# Editing a minibinder against Nuclear receptor 2C2-associated protein

The target is Nuclear receptor 2C2-associated protein.

Target sequence: MANLIDEHTKIRVSSVLNRDTTNFGKKHLIDGNGDTCWNSDQGTPQWVCLDFNNPVVPSEVQLQFQGGFAGKEVKVEAVDAISDTTTRTDIFPEDNNALQTFPLQLDTPIKRLRIVFRTGTDMFGRIVLYHLALIGKNRQ

Starting binder: NEQLEKLKAVLAFYLEEKDALFAADDQALKEVRNAKDELSEEQRKARIEQIKEQFGEHFIAVNEAEYQTVEKILAEIAKQ

The two are predicted to dock like this:
Amino acid sequence: MANLIDEHTKIRVSSVLNRDTTNFGKKHLIDGNGDTCWNSDQGTPQWVCLDFNNPVVPSEVQLQFQGGFAGKEVKVEAVDAISDTTTRTDIFPEDNNALQTFPLQLDTPIKRLRIVFRTGTDMFGRIVLYHLALIGKNRQ
Amino acid sequence: NEQLEKLKAVLAFYLEEKDALFAADDQALKEVRNAKDELSEEQRKARIEQIKEQFGEHFIAVNEAEYQTVEKILAEIAKQ
């Protein structure tokens, strides 16, 4: 099992606090540095979108928030690589700084994964995310 | 209306408080990252996680206070 997000994965986010992509941008989600983060602007919903150059079959998603800025009602949307059918999984993270793991019930390759933070623990909708990983078998 | 103005003031107050805490958290993390020669990499990582957790406890507490205060004001409005 390995992280399926790599240098070929296209990452998009809904917003970045003060448009400061250097300090709070999407690259910090996957850089392996525990003290850097994606920090969204105000408003709901906030989201992260992953587009895979080669389709993958993930088994779980891993998220680490800053306590006080966690997702509360979160929807994971996966787009099948062949059928374009979207599978939606609801997850409900805890408001803390722990690395949290959520299983996905996906049996076929996907080309896109979108994580939608419909609500968060911050009343103004800001999300602070230190780590995002998508775990599954390496494709052969 | 008096209760509506109170609600606006409370929301502005908590937004400012969380912004100040966030800036302090960010600065504390930068200072540990820049505390070059005194800490091993393992010590630096542990200190960073400790800071994140300490500020997380503060943010969570502020969120709870904000929710409770806003809930009380909304209940007073509903009595109108």

Every structure and every shift in binding here comes from computation, not experiment.

## Round 1: Y14F

Q: The binder's Y14, in helix 1, has no steady contact with the target. What does removing its hydroxyl do?

A: It brings a large predicted loss. F14 makes no steady contact either, but the binder sits differently. Contacts don't explain this; perhaps the hydroxyl supports the binder's own fold.

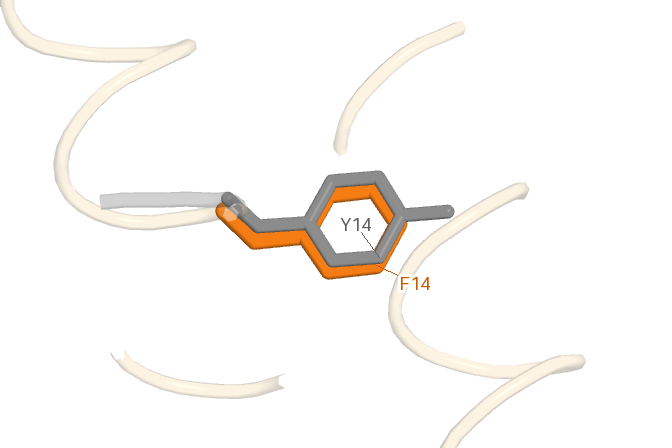
Y14F overlaid, with old side chains gray, new ones orange and target residues blue, though none is near enough to draw here. Dashes in these pictures mark polar contacts in a single prediction; some don't hold up in repeat predictions, and the text doesn't count them.

## Round 2: I48V

Q: I48, in helix 2, rests against the target's D35. How does the smaller valine fare?

A: Predicted binding holds level, so I48 stays. Valine still reaches D35, suggesting the extra carbon adds little.

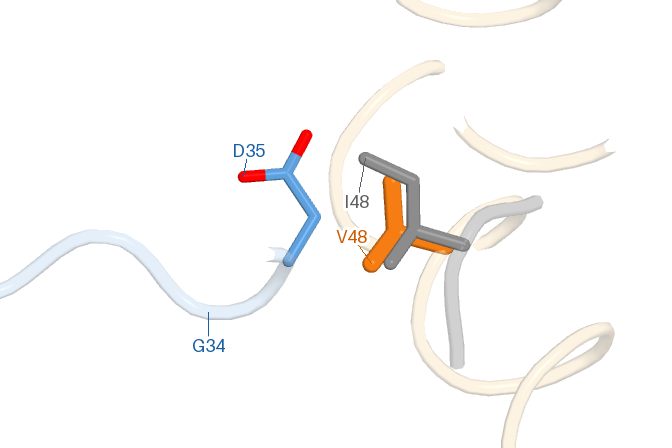
I48V beside the target's G34 and D35.

## Round 3: R33H

Q: R33, in helix 1, lies against the target's D35 and forms a salt bridge with it. What happens with histidine?

A: The predicted loss is large, and the binder finds no reliable placement. Shorter and mostly uncharged, histidine probably cannot sustain the bridge.

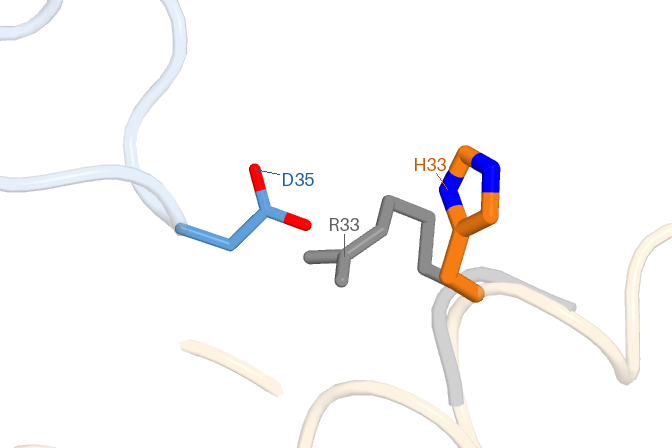
R33H overlaid near the target's D35.

## Round 4: K52F

Q: K52, in helix 2, hydrogen-bonds to the backbone of the target's G34, makes backbone hydrogen bonds with Q66 and N97, and touches Y130. What does phenylalanine do here?

A: The edit gives a predicted loss. F52 contacts N97 and Y130, and the binder's L29 now meets Y130, but the hydrogen bonds vanish. Nonpolar packing seems a poor trade for them.

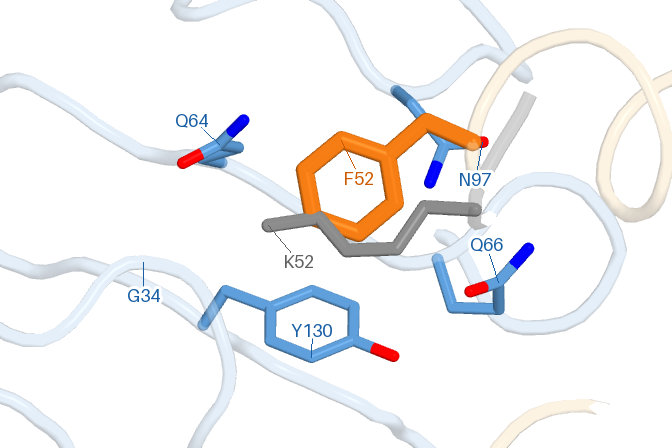
K52F among the target's G34, Q64, Q66, N97 and Y130.

## Round 5: F22K

Q: F22, in helix 1, sits against the target's F24 and N39. How does lysine compare?

A: Predicted binding is about even, and F22 remains. The binder repositions, with K22 against the target's F124 and near the like-charged R126. Given that shift, the tie says little about lysine in the original site.

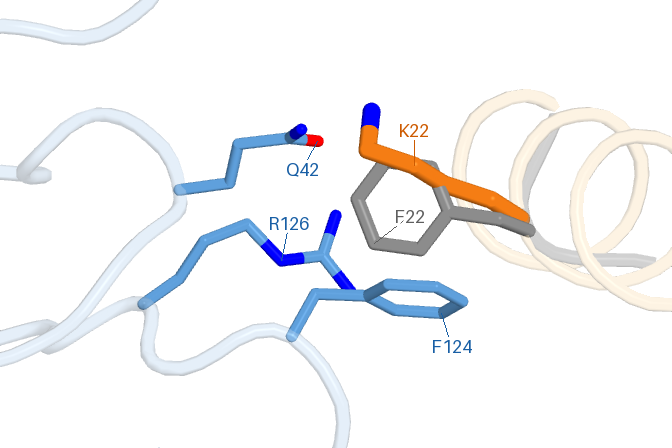
F22K overlaid near the target's Q42, F124 and R126.

## Round 6: K52D

Q: What if K52, with its hydrogen bonds to the target's G34, Q66 and N97, becomes aspartate?

A: A large predicted loss follows, with no dependable binding arrangement. Like phenylalanine, aspartate has no side-chain donor for G34's backbone, and its negative charge may also be unwelcome near the target's D35.

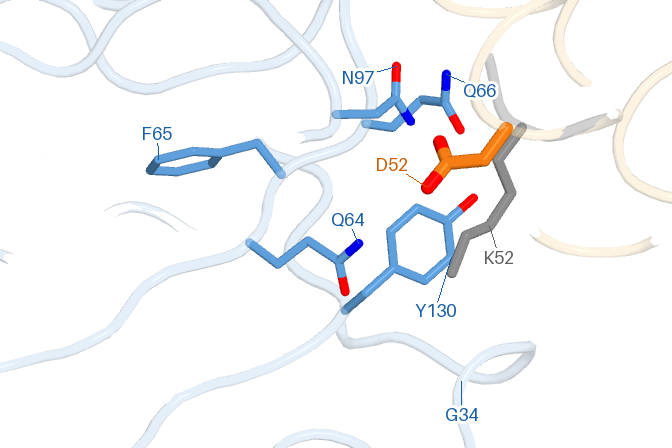
K52D overlaid among the target's G34, Q64, F65, Q66, N97 and Y130.

## Round 7: D25N

Q: D25, in helix 1, only grazes the target's Q66 and Y130. What comes of making it a neutral amide?

A: The result is a predicted gain, and this design becomes the incumbent. N25 grazes the same pair, so contacts offer no explanation. Shedding a negative charge may help, since an acid partly shielded from water is costly without a partner.

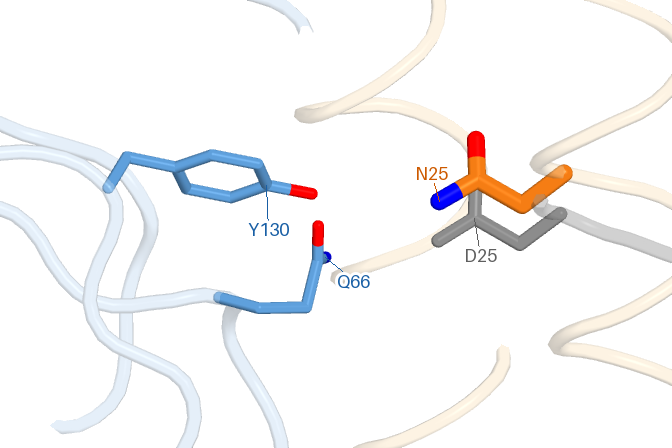
D25N beside the target's Q66 and Y130.

## Round 8: L15I

Q: L15, in helix 1, leans on the target's F124. How does its isomer do?

A: There is no real predicted change, and the incumbent keeps L15. Isoleucine also meets F124, which apparently accepts either nonpolar shape.

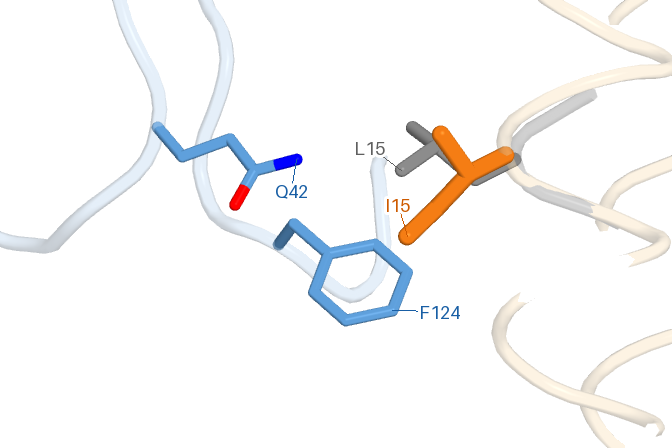
L15I near the target's Q42 and F124.

## Round 9: L29P

Q: In the incumbent, helix 1's L29 touches the target's D35. What is the effect of proline?

A: It causes a large predicted loss, leaving the binder's placement uncertain. Proline lacks the backbone NH a helix needs and may distort the stretch carrying N25 and R33.

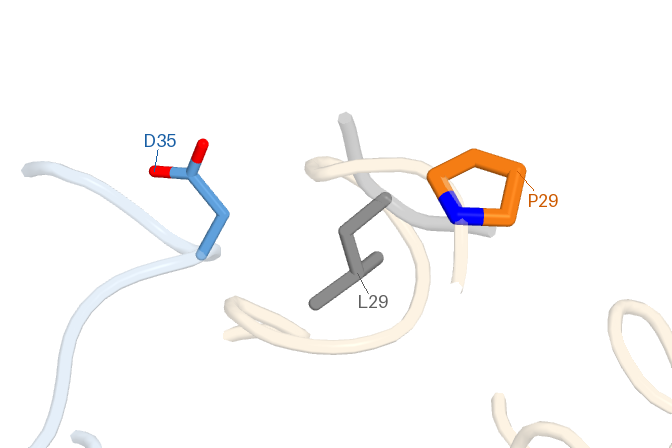
L29P overlaid near the target's D35.

## Round 10: K18R

Q: K18, in helix 1, touches the target's F69 and forms a salt bridge with D122. How does arginine compare?

A: It comes out as a predicted loss. R18 keeps the bridge and presses against F69, D122 and F124, but the binder's E66 loses the target's M123. The bulkier tip may nudge that loop away from helix 2.

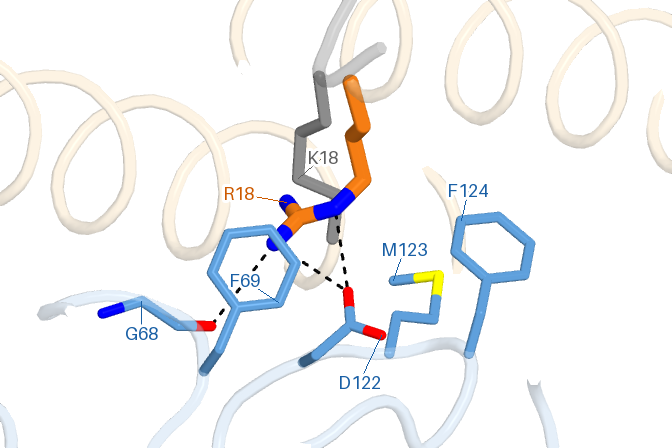
K18R among the target's G68, F69, D122, M123 and F124.

## Round 11: K30A

Q: K30, in helix 1, makes no lasting contact with the target. What does trimming it to alanine do?

A: Predicted binding barely moves, so K30 stays. Alanine also makes no steady contact and suits a helix, so there is probably little to disturb.

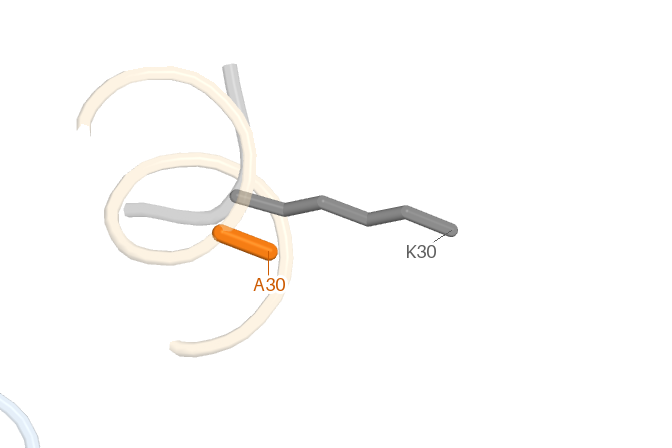
K30A, with no target residue near enough to draw.

## Round 12: I60V

Q: I60, in helix 2, lies against the target's G67 and D95. What happens with valine?

A: The prediction is a tie, leaving I60 in place. V60 keeps G67 but lets go of D95, suggesting that contact is worth little.

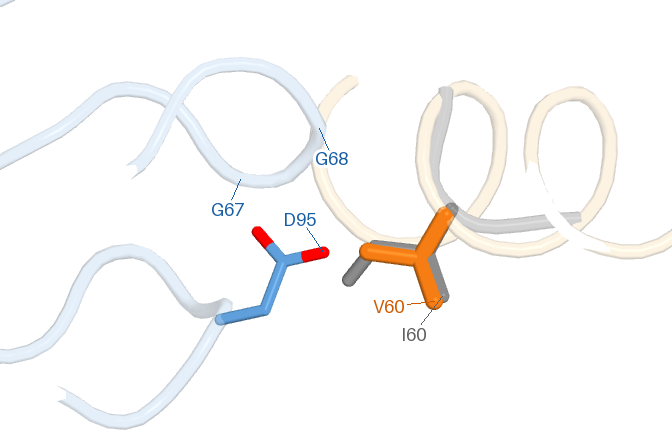
I60V near the target's G67, G68 and D95.

## Round 13: F59M

Q: F59, in helix 2, nestles against the target's Q66 and F69. How does methionine fare?

A: The swap yields a predicted loss. M59 touches G68 and F69, while the binder's F55 picks up Q66. A flat, rigid ring probably fits this loop better than a flexible chain.

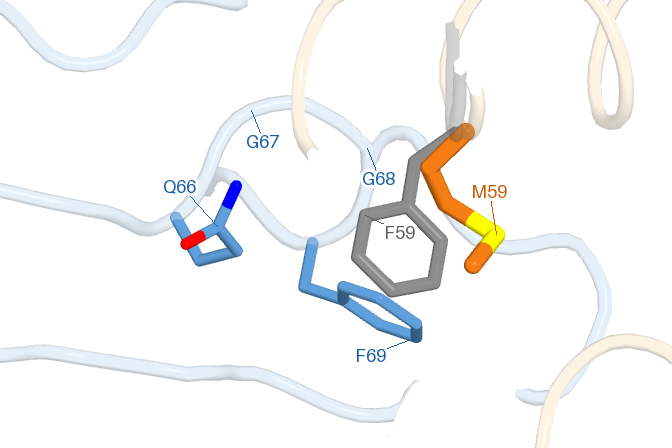
F59M beside the target's Q66, G67, G68 and F69.

## Round 14: I48V

Q: With N25 present, I48 contacts both G34 and D35 on the target. What does valine do in this setting?

A: Predicted binding is again level, and I48 remains. V48 touches only D35, so the G34 contact looks dispensable.

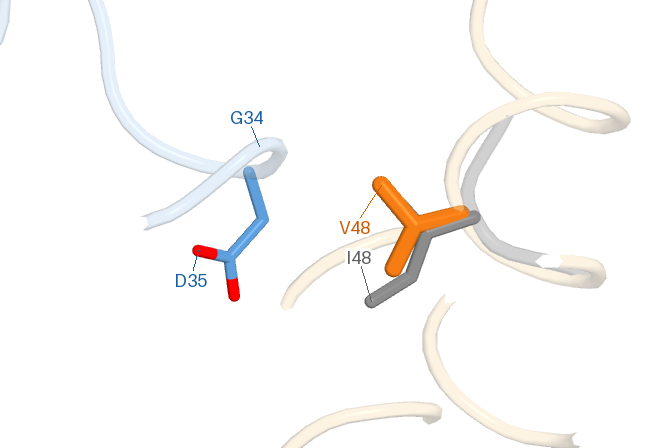
I48V next to the target's G34 and D35.

## Round 15: Y67R

Q: Y67, in helix 2, hydrogen-bonds to the backbone of the target's T121 and touches M123. What follows from arginine?

A: Little changes in predicted binding, and Y67 is retained. R67 has no steady contact. The binder's L11 loses F124, D19 loses its bridge to R126, and F22 trades the target's V128 for L17. These contacts may be individually minor, or the changes may offset.

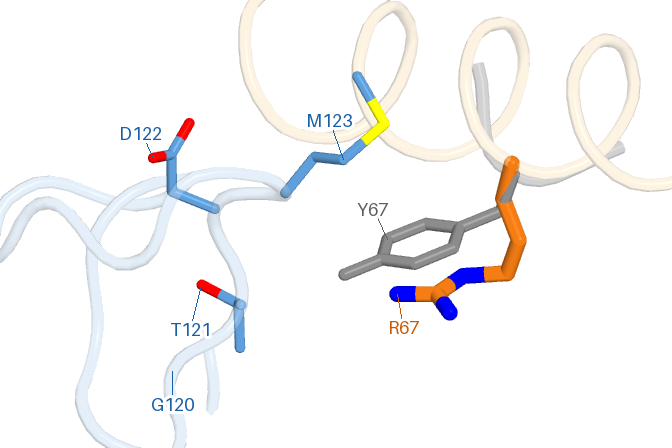
Y67R near the target's G120, T121, D122 and M123.

## Round 16: D19E

Q: D19, in helix 1, forms a salt bridge with the target's R126. What does a longer acid do?

A: It makes no clear predicted difference, so D19 stays. E19 has no steady contact, and the binder's Y67 slips off M123. As in round 15, the bridge seems to add little.

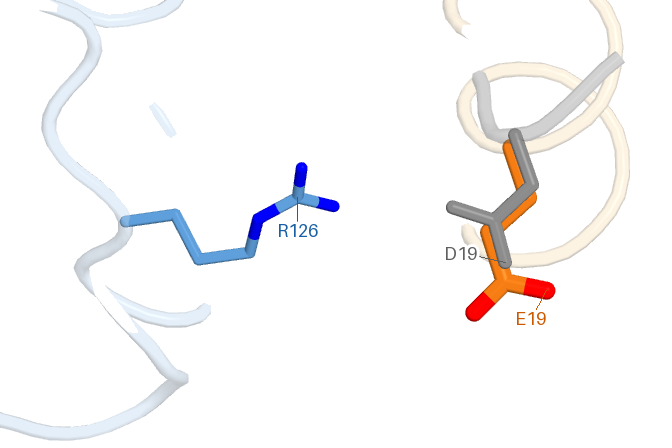
D19E beside the target's R126.

## Round 17: F22W

Q: In the incumbent, F22 rests on the target's F69 and V128. How does tryptophan compare?

A: The two are predicted to bind about equally, and F22 stays. W22 keeps both contacts and adds Q66, so there appears to be room for a larger ring but no reward.

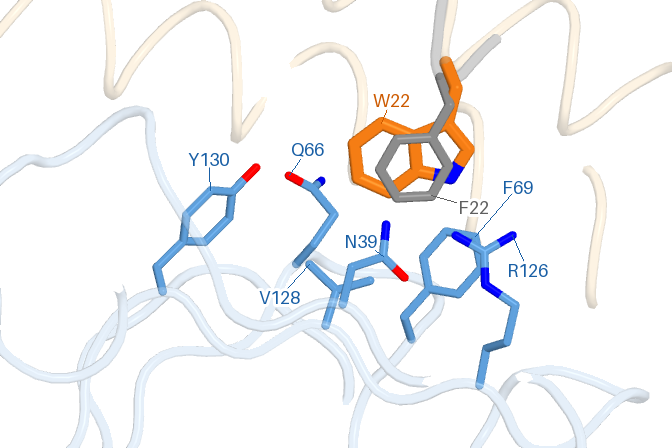
F22W among the target's N39, Q66, F69, R126, V128 and Y130.

## Round 18: N25K

Q: N25 just brushes the target's Q66 and Y130. What happens with lysine?

A: A predicted gain makes this the new incumbent. K25 hydrogen-bonds to Y130, while the binder's Y67 loses M123 and K18 now lies near the like-charged R126. Lysine's reach probably helps, and the progression from acid to amide to amine suggests that charge matters too.

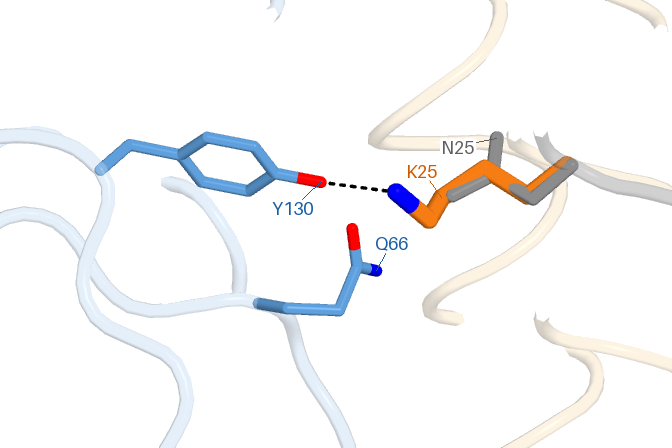
N25K beside the target's Q66 and Y130.

## The resulting design

The best design differs from the start only by D25K, reached through D25N. It shows a large predicted gain over the starting binder, with a confidently modelled interface.

Final binder: NEQLEKLKAVLAFYLEEKDALFAAKDQALKEVRNAKDELSEEQRKARIEQIKEQFGEHFIAVNEAEYQTVEKILAEIAKQ

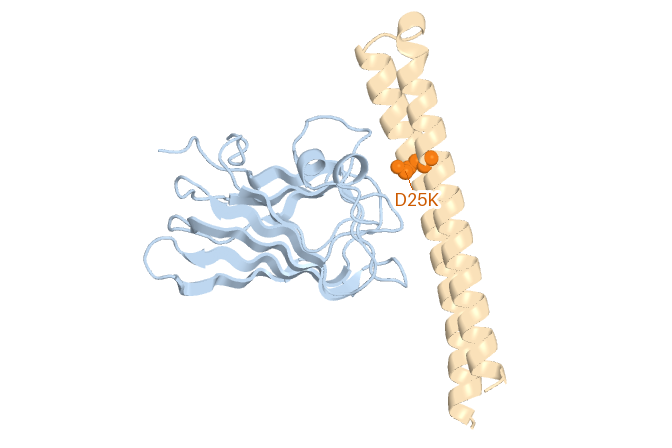
The whole final complex, with the target pale blue, the binder pale orange and the changed side chain as orange spheres.

## What this target wants from a binder

The predictions favor long, positive side chains around the target's G34, D35 and Y130: the binder's K25 bonding to Y130, R33 pairing with D35, and K52 reaching G34's backbone. They also favor an aromatic ring at binder position 59, against Q66 and F69, and lysine over arginine at 18, opposite D122.

The binder's L11, L15, F22, I48 and I60 supply further nonpolar packing, with similar side chains tolerated at the last four. Its N63 bonds to the backbone of G68 and T121, and its E66 and V70 meet M123, though these three go untested. K30, Y67 and the D19 salt bridge appear less important.

The predictions argue against acids at binder positions 25 and 52, phenylalanine at 52, histidine at 33, methionine at 59 and proline at 29. They also favor keeping Y14, even though it has no steady contact with the target.